# Tuning a nanobody against a DUF1127 protein

Our target was a DUF1127 domain-containing protein from Rhodobacterales: MTATRSHSRLDVFLEAGRRFLQQKRADAQEAIARYKVYSATKAELSSLSDRSLRDLGIPRSSIRRLALEAAYGL

We began with this nanobody: QVQLQESGGGLVQAGGSLRLSCAASGSRFSHGRAGWYRQAPGKQRELVAVILSVLFIDADSVKGRFTISRDNAKNTVYLQMDSLRPEDTAVYYCNADEPRSGEIEYWGQGTQVTVSS

Here is the predicted structure of the unmutated complex.
Amino acid sequence: MTATRSHSRLDVFLEAGRRFLQQKRADAQEAIARYKVYSATKAELSSLSDRSLRDLGIPRSSIRRLALEAAYGL
Amino acid sequence: QVQLQESGGGLVQAGGSLRLSCAASGSRFSHGRAGWYRQAPGKQRELVAVILSVLFIDADSVKGRFTISRDNAKNTVYLQMDSLRPEDTAVYYCNADEPRSGEIEYWGQGTQVTVSS
């Protein structure tokens, strides 16, 4: 009988390893992206004047918490 | 030099909606802050919404009714105003900070919004 293509056991193992590494790389990329959101949000809110924070109803003491919420959710 | 141009103001009935636009020339609305302020006759100018790199915040006076957004491709910031009330009547100004420093800000000329009952 003709066989169009067969996968060796080595091909299966290599593909499983590749998928594992791709998942770990994706996890790391997401963690970096979330930290960048946290860092940028914290810096941007910290740069607002006291008057601007008052108009927004944001105490300066809550800036870190808001940045964590923006990056990581509640 | 950066110039900001507001548009989209006008007369609208209470409960209606408007979308204001603020187009920048000479610089991009990058990671810096952009915001909308308003000033009604006899009142101080107040911040109504600000947009940061990844989120926006509306002021308590307009909580839940105004949404600020940014279109980086068009170098434009928008203010969507819903459920308008007569007390929202004011001149609306767009504002943006100098990128990275935040110590120099740019203002538009303003656009009138009038909400009739």

The site was a largely helical stretch of the target, from Val37 to Ala70. It mixed hydrophobic residues such as Leu45, Leu48 and Leu56 with charged ones such as Glu44 and Asp55. The nanobody, numbered sequentially along its chain, met it mainly through CDR2, with help from CDR1 and the framework.

Every structure and outcome here came from computer prediction, and none was checked by experiment. Each candidate was compared with the baseline, meaning the best design up to that point.

## 1. A59P

Let's start in CDR2, where Ala59 grazed the target's Asp55 and Leu56. With proline there, the candidate ranked worse. It had no reliable docked arrangement, perhaps because proline restricts the backbone and removes an amide hydrogen.

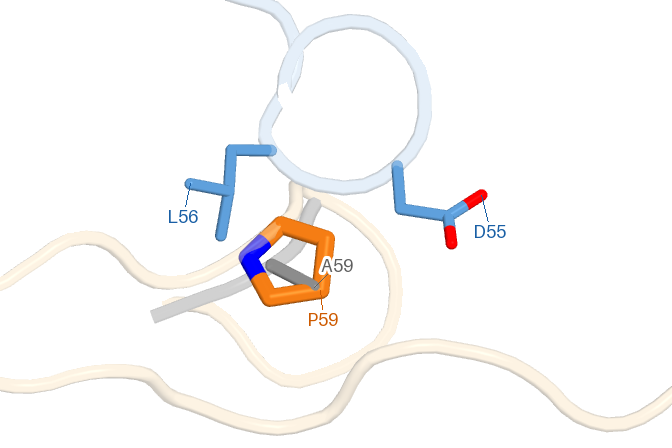
A59P laid onto the earlier pose near target Asp55 and Leu56, with the old side chain gray, the new one orange and target residues blue. Here and below, any dashes link polar atoms that lie close in one sampled model; the description keeps to bonds found in a majority of the models.

## 2. A59M

Next, the same alanine at the edge of the interface became methionine. The calculation disfavored it, and the binder's placement became uncertain. This position may simply suit a small residue.

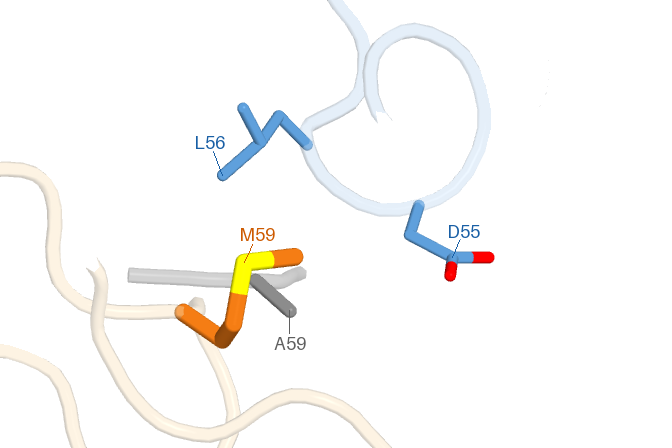
A59M beside target Asp55 and Leu56.

## 3. V50Y

Val50, also in CDR2, rested against the target's Leu56. Tyrosine here underperformed in silico, giving no trustworthy complex. Its ring was plausibly too bulky for the space.

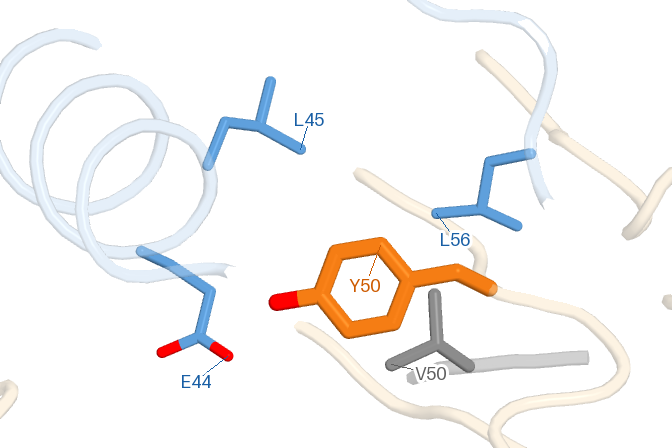
V50Y with target Glu44, Leu45 and Leu56.

## 4. L55Y

The binder's Leu55 in CDR2 lightly brushed the target's Thr41 and Ala70. Exchanging it for tyrosine ranked worse. The docking was unresolved, hinting that even this light contact depended on side-chain shape.

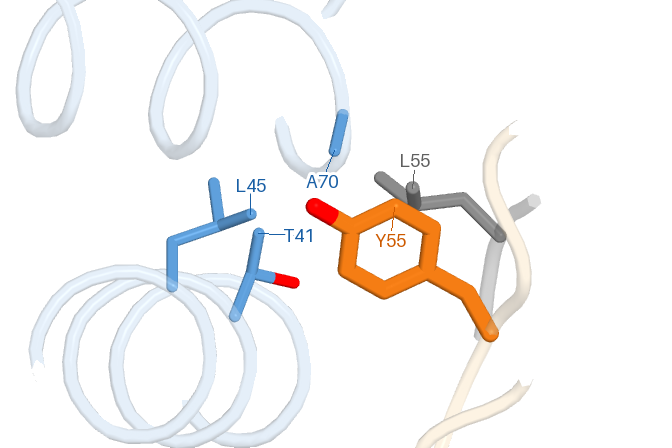
L55Y with target Thr41, Leu45 and Ala70.

## 5. V50L

Back at Val50, the neighbor of target Leu56, came leucine. The ranking was essentially unchanged, so valine stayed. Leucine kept that contact and also reached the target's Leu48. The spot apparently tolerated a slightly longer aliphatic group without rewarding it.

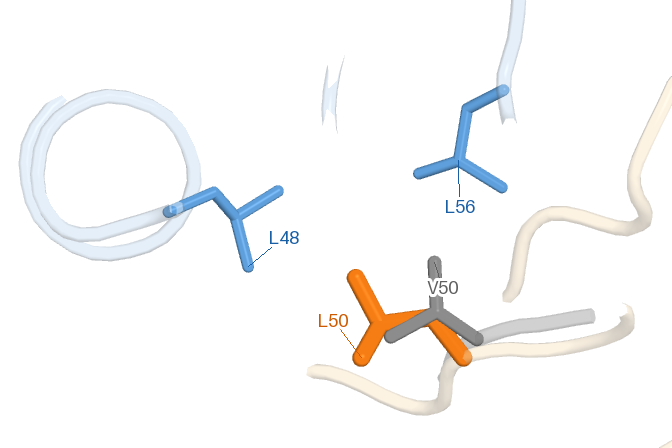
V50L with target Leu48 and Leu56.

## 6. R33A

In CDR1, Arg33 lay against the target's Leu48. Trimming it to alanine was disfavored, and no dependable pose emerged. Arginine has a long hydrocarbon stem beneath its charge, which probably covered the leucine as alanine could not.

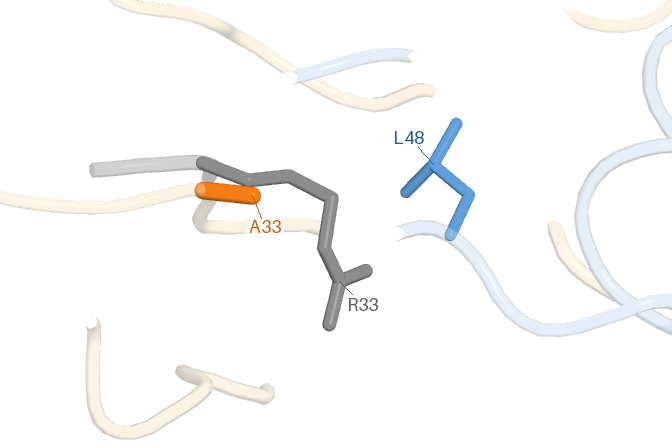
R33A near target Leu48.

## 7. V50E

Now glutamate took the place of Val50 against target Leu56. This candidate ranked worse, with no clear docking. Burying a charge against leucine means giving up water without gaining a partner, a likely explanation.

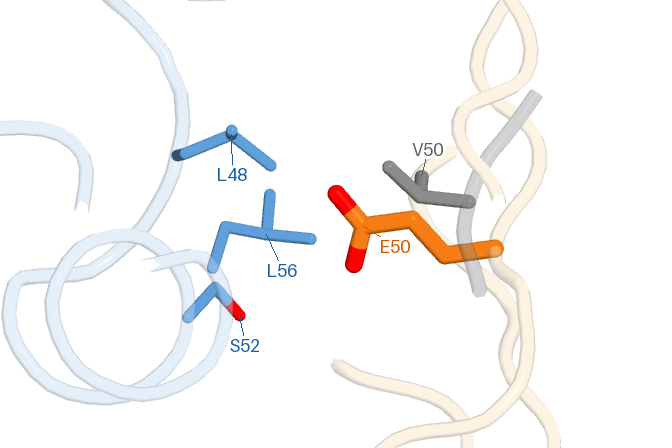
V50E with target Leu48, Ser52 and Leu56.

## 8. L55P

Here proline replaced the binder's Leu55, which skimmed target Thr41 and Ala70. It underperformed in silico. The complex was poorly defined, possibly because proline both shortened the side chain and constrained the loop.

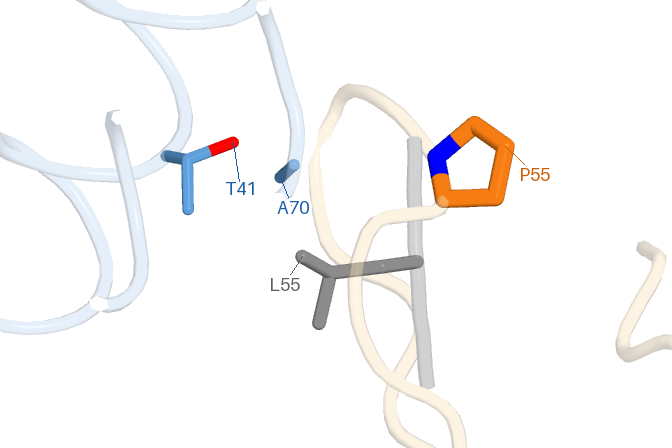
L55P with target Thr41 and Ala70.

## 9. H31L + L52N + V54I

Three mutations came together. His31 in CDR1 had no consistent target contact, while in CDR2 Leu52 met the target's Glu44 and Leu45, and Val54 met its Val37. The combination ranked worse and could not be placed reliably. Polar asparagine beside a target leucine was one suspect, but no mutation was isolated.

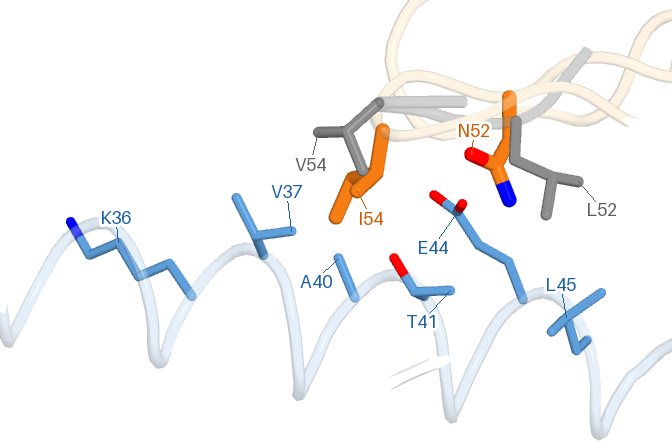
L52N + V54I laid onto the earlier pose, with target residues including Val37, Glu44 and Leu45.

## 10. V54I + I57T + A59F

This set lay wholly in CDR2. Val54 touched target Val37, Ile57 sat against target Leu56 and Ile58, and Ala59 grazed target Asp55 and Leu56. The calculation disfavored the trio and left its docking in doubt. Threonine may have thinned a hydrophobic contact, or phenylalanine may have crowded position 59, but the effects could not be separated.

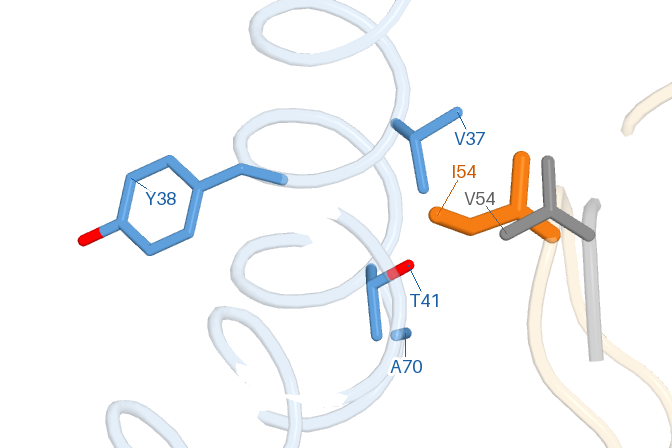
V54I laid onto the earlier pose, with target Val37, Tyr38, Thr41 and Ala70.

## 11. L52I

The binder's Leu52, against target Glu44 and Leu45, became its isomer isoleucine. This ranked far better and became the baseline.

Ile52 kept both contacts and added target Thr41. Around it, the binder's Ser53 traded its hydrogen bonds with Glu44 for bonding to Thr41, Val54 reached target Ala70, and Asp97 came near the like-charged Glu44. Moving the side-chain branch closer to the backbone seems to have reseated CDR2 against the helix.

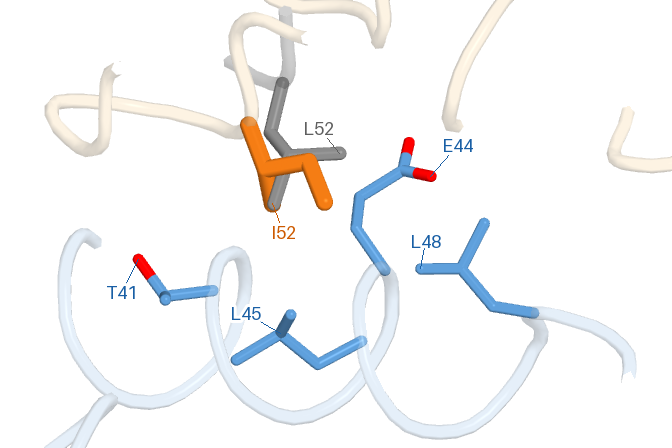
L52I with target Thr41, Glu44, Leu45 and Leu48.

## 12. L55Q

In this baseline, the binder's Leu55 nestled against target Thr41 and Ala70. Glutamine in its place ranked far worse, and a credible pose was lost. The two residues are similar in size, so the polar amide was the likely problem.

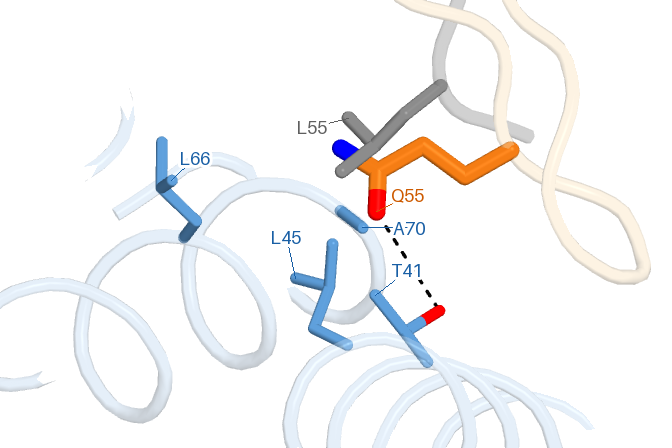
L55Q with target Thr41, Leu45, Leu66 and Ala70.

## 13. D97S

Asp97 in CDR3 sat close to another negative charge, the target's Glu44. With serine, the candidate ranked about level, and aspartate was retained. Ser97 only brushed Glu44. Removing the charge brought no evident gain, so any repulsion was probably mild.

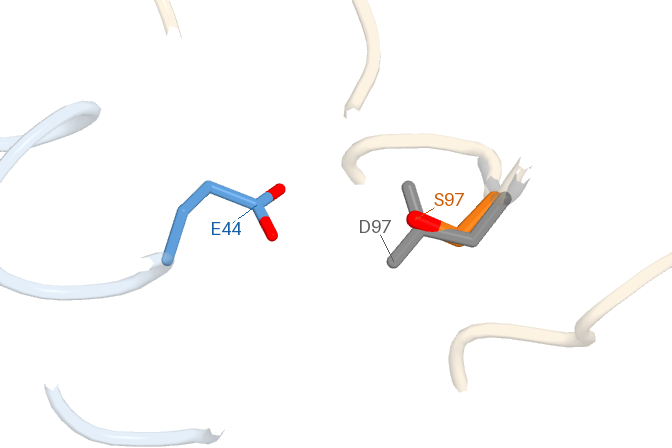
D97S near target Glu44.

## 14. P99L

Further along CDR3, Pro99 made glancing contact with target Glu44. Leucine made no real difference to the ranking and was not kept. It did lie more fully against Glu44, but hydrophobic contact with a charged residue may be worth little here.

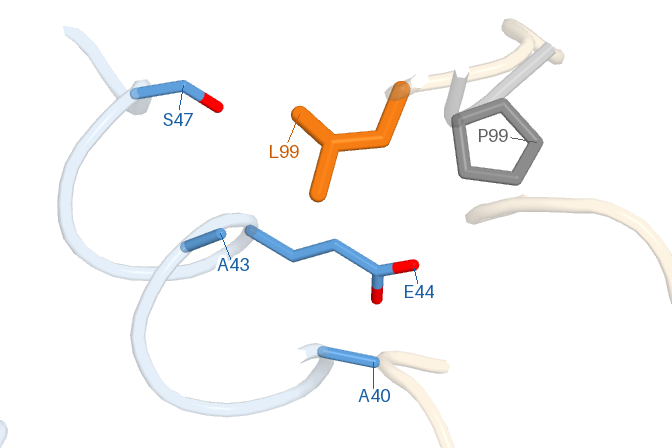
P99L with target Ala40, Ala43, Glu44 and Ser47.

## 15. S53I

Ser53 in CDR2 touched target Thr41 and hydrogen-bonded to it. Isoleucine outperformed it in silico and was carried forward. Ile53 gave up the hydrogen bond but covered both Ala40 and Thr41 on the target. Both offer methyl groups, so the added nonpolar contact probably outweighed the lost bond.

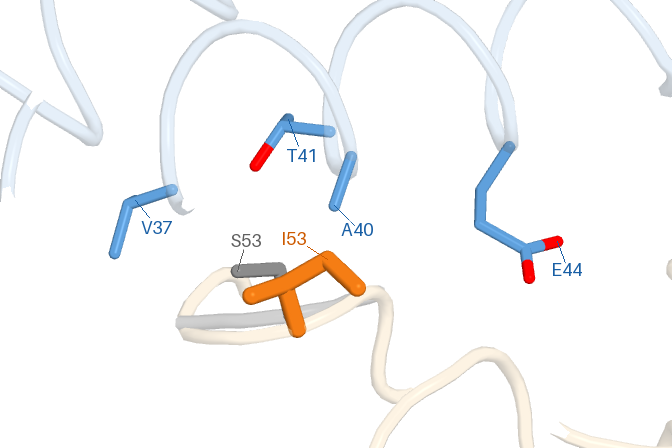
S53I with target Val37, Ala40, Thr41 and Glu44.

## 16. D58Y

Asp58 in CDR2 just reached the target's Leu56. The tyrosine candidate ranked worse.

Tyr58 made no consistent contact, and the pose shifted. The binder's Arg100 and Gly102 gained backbone hydrogen bonds to target Glu44 and Ser47, respectively, and its Glu46 left the like-charged target Asp55. However, Arg33 lost a salt bridge to Glu44 and a hydrogen bond to Ser47, which may have been the larger cost.

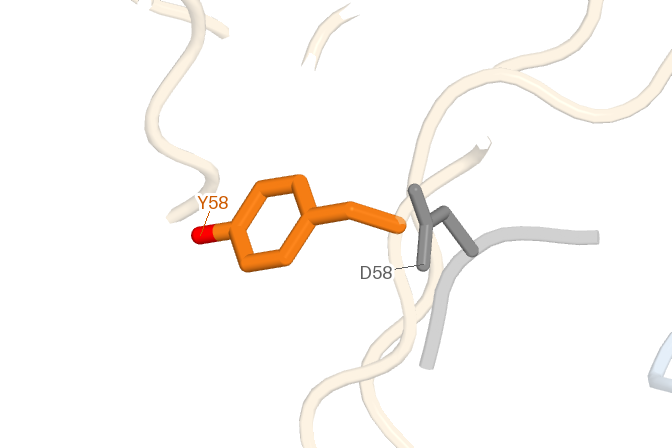
D58Y, with no target residue close enough to be drawn.

## 17. G32N + D58Y + P99R

Gly32 in CDR1 grazed target Glu44, Asp58 grazed target Leu56, and Pro99 by now had no steady partner. Mutating all three was favored by the calculation, and the set became the baseline.

Asn32 lay against Glu44, Tyr58 only skimmed Leu56, and Arg99 found no regular contact. The binder's Asp60 lost a backbone hydrogen bond with target Asp55. Since D58Y alone had ranked worse, one or both of its companions evidently made the difference. Asn32's fuller contact could have helped, as could Arg99's charge near an acidic patch, but neither was tested separately.

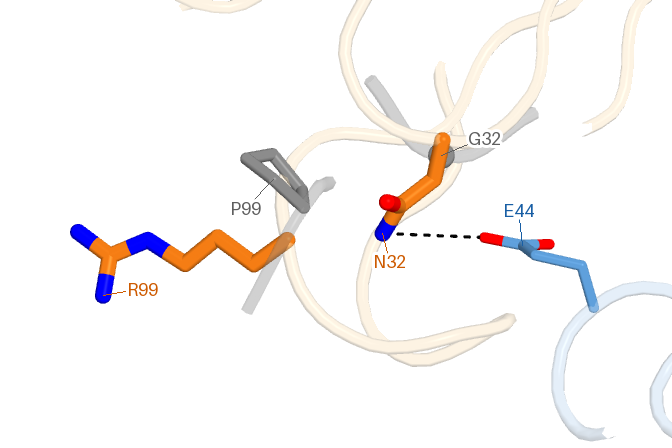
G32N + P99R with target Glu44.

## 18. L55E

Glutamate was then substituted for the binder's Leu55, still seated against target Thr41 and Ala70. It underperformed by a wide margin in silico, with no convincing complex. A charge probably suited this nonpolar contact poorly, and the target's nearby Glu69 may have added repulsion.

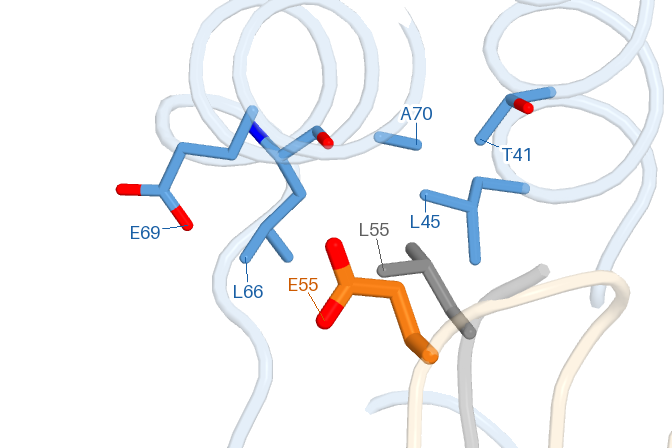
L55E with target Thr41, Leu45, Leu66, Glu69 and Ala70.

## What the target wanted

The best design carried G32N + L52I + S53I + D58Y + P99R. It ranked far better than the start, and its interface was predicted with confidence.

Here is its sequence: QVQLQESGGGLVQAGGSLRLSCAASGSRFSHNRAGWYRQAPGKQRELVAVIIIVLFIYADSVKGRFTISRDNAKNTVYLQMDSLRPEDTAVYYCNADERRSGEIEYWGQGTQVTVSS

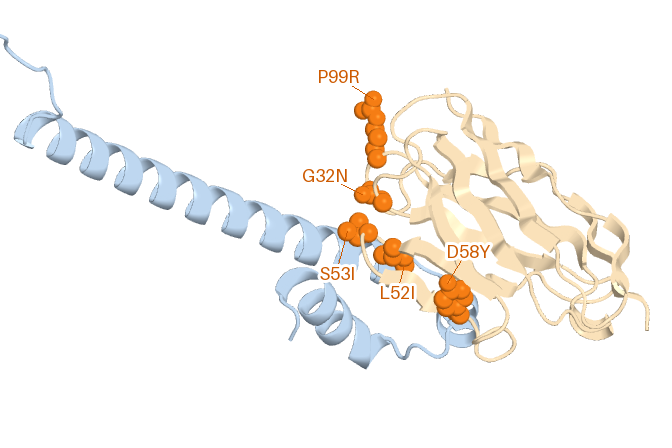
The final complex, with the target pale blue, the binder pale orange and side chains that differ from the start as orange spheres.

Above all, the predictions favored aliphatic side chains in CDR2. Isoleucine at binder positions 52 and 53 covered the target's Ala40, Thr41, Glu44 and Leu45, while the binder's Val54 and Leu55 met target Ala70. The binder's Val50 and Ile57, with framework Leu47, gathered around target Leu56.

Around that core, the modelled interface was more polar. Arg33 supplied a long, positive side chain that lay against target Leu48 and formed a salt bridge with target Glu44, which Asn32 also touched. Framework Tyr37 and Gln44 hydrogen-bonded to the target's Ser52 and Arg51, respectively.

As for what to avoid, the predictions disfavored aromatic or acidic residues at binder position 50, every tested replacement of Leu55, alanine at 33, proline or methionine at 59, and tyrosine at 58 on its own. Extra contact at 50 or 99 earned nothing by itself, nor did removing the charge at 97. The clearest gains came from fitting branched hydrophobic side chains to the helix around the target's Thr41.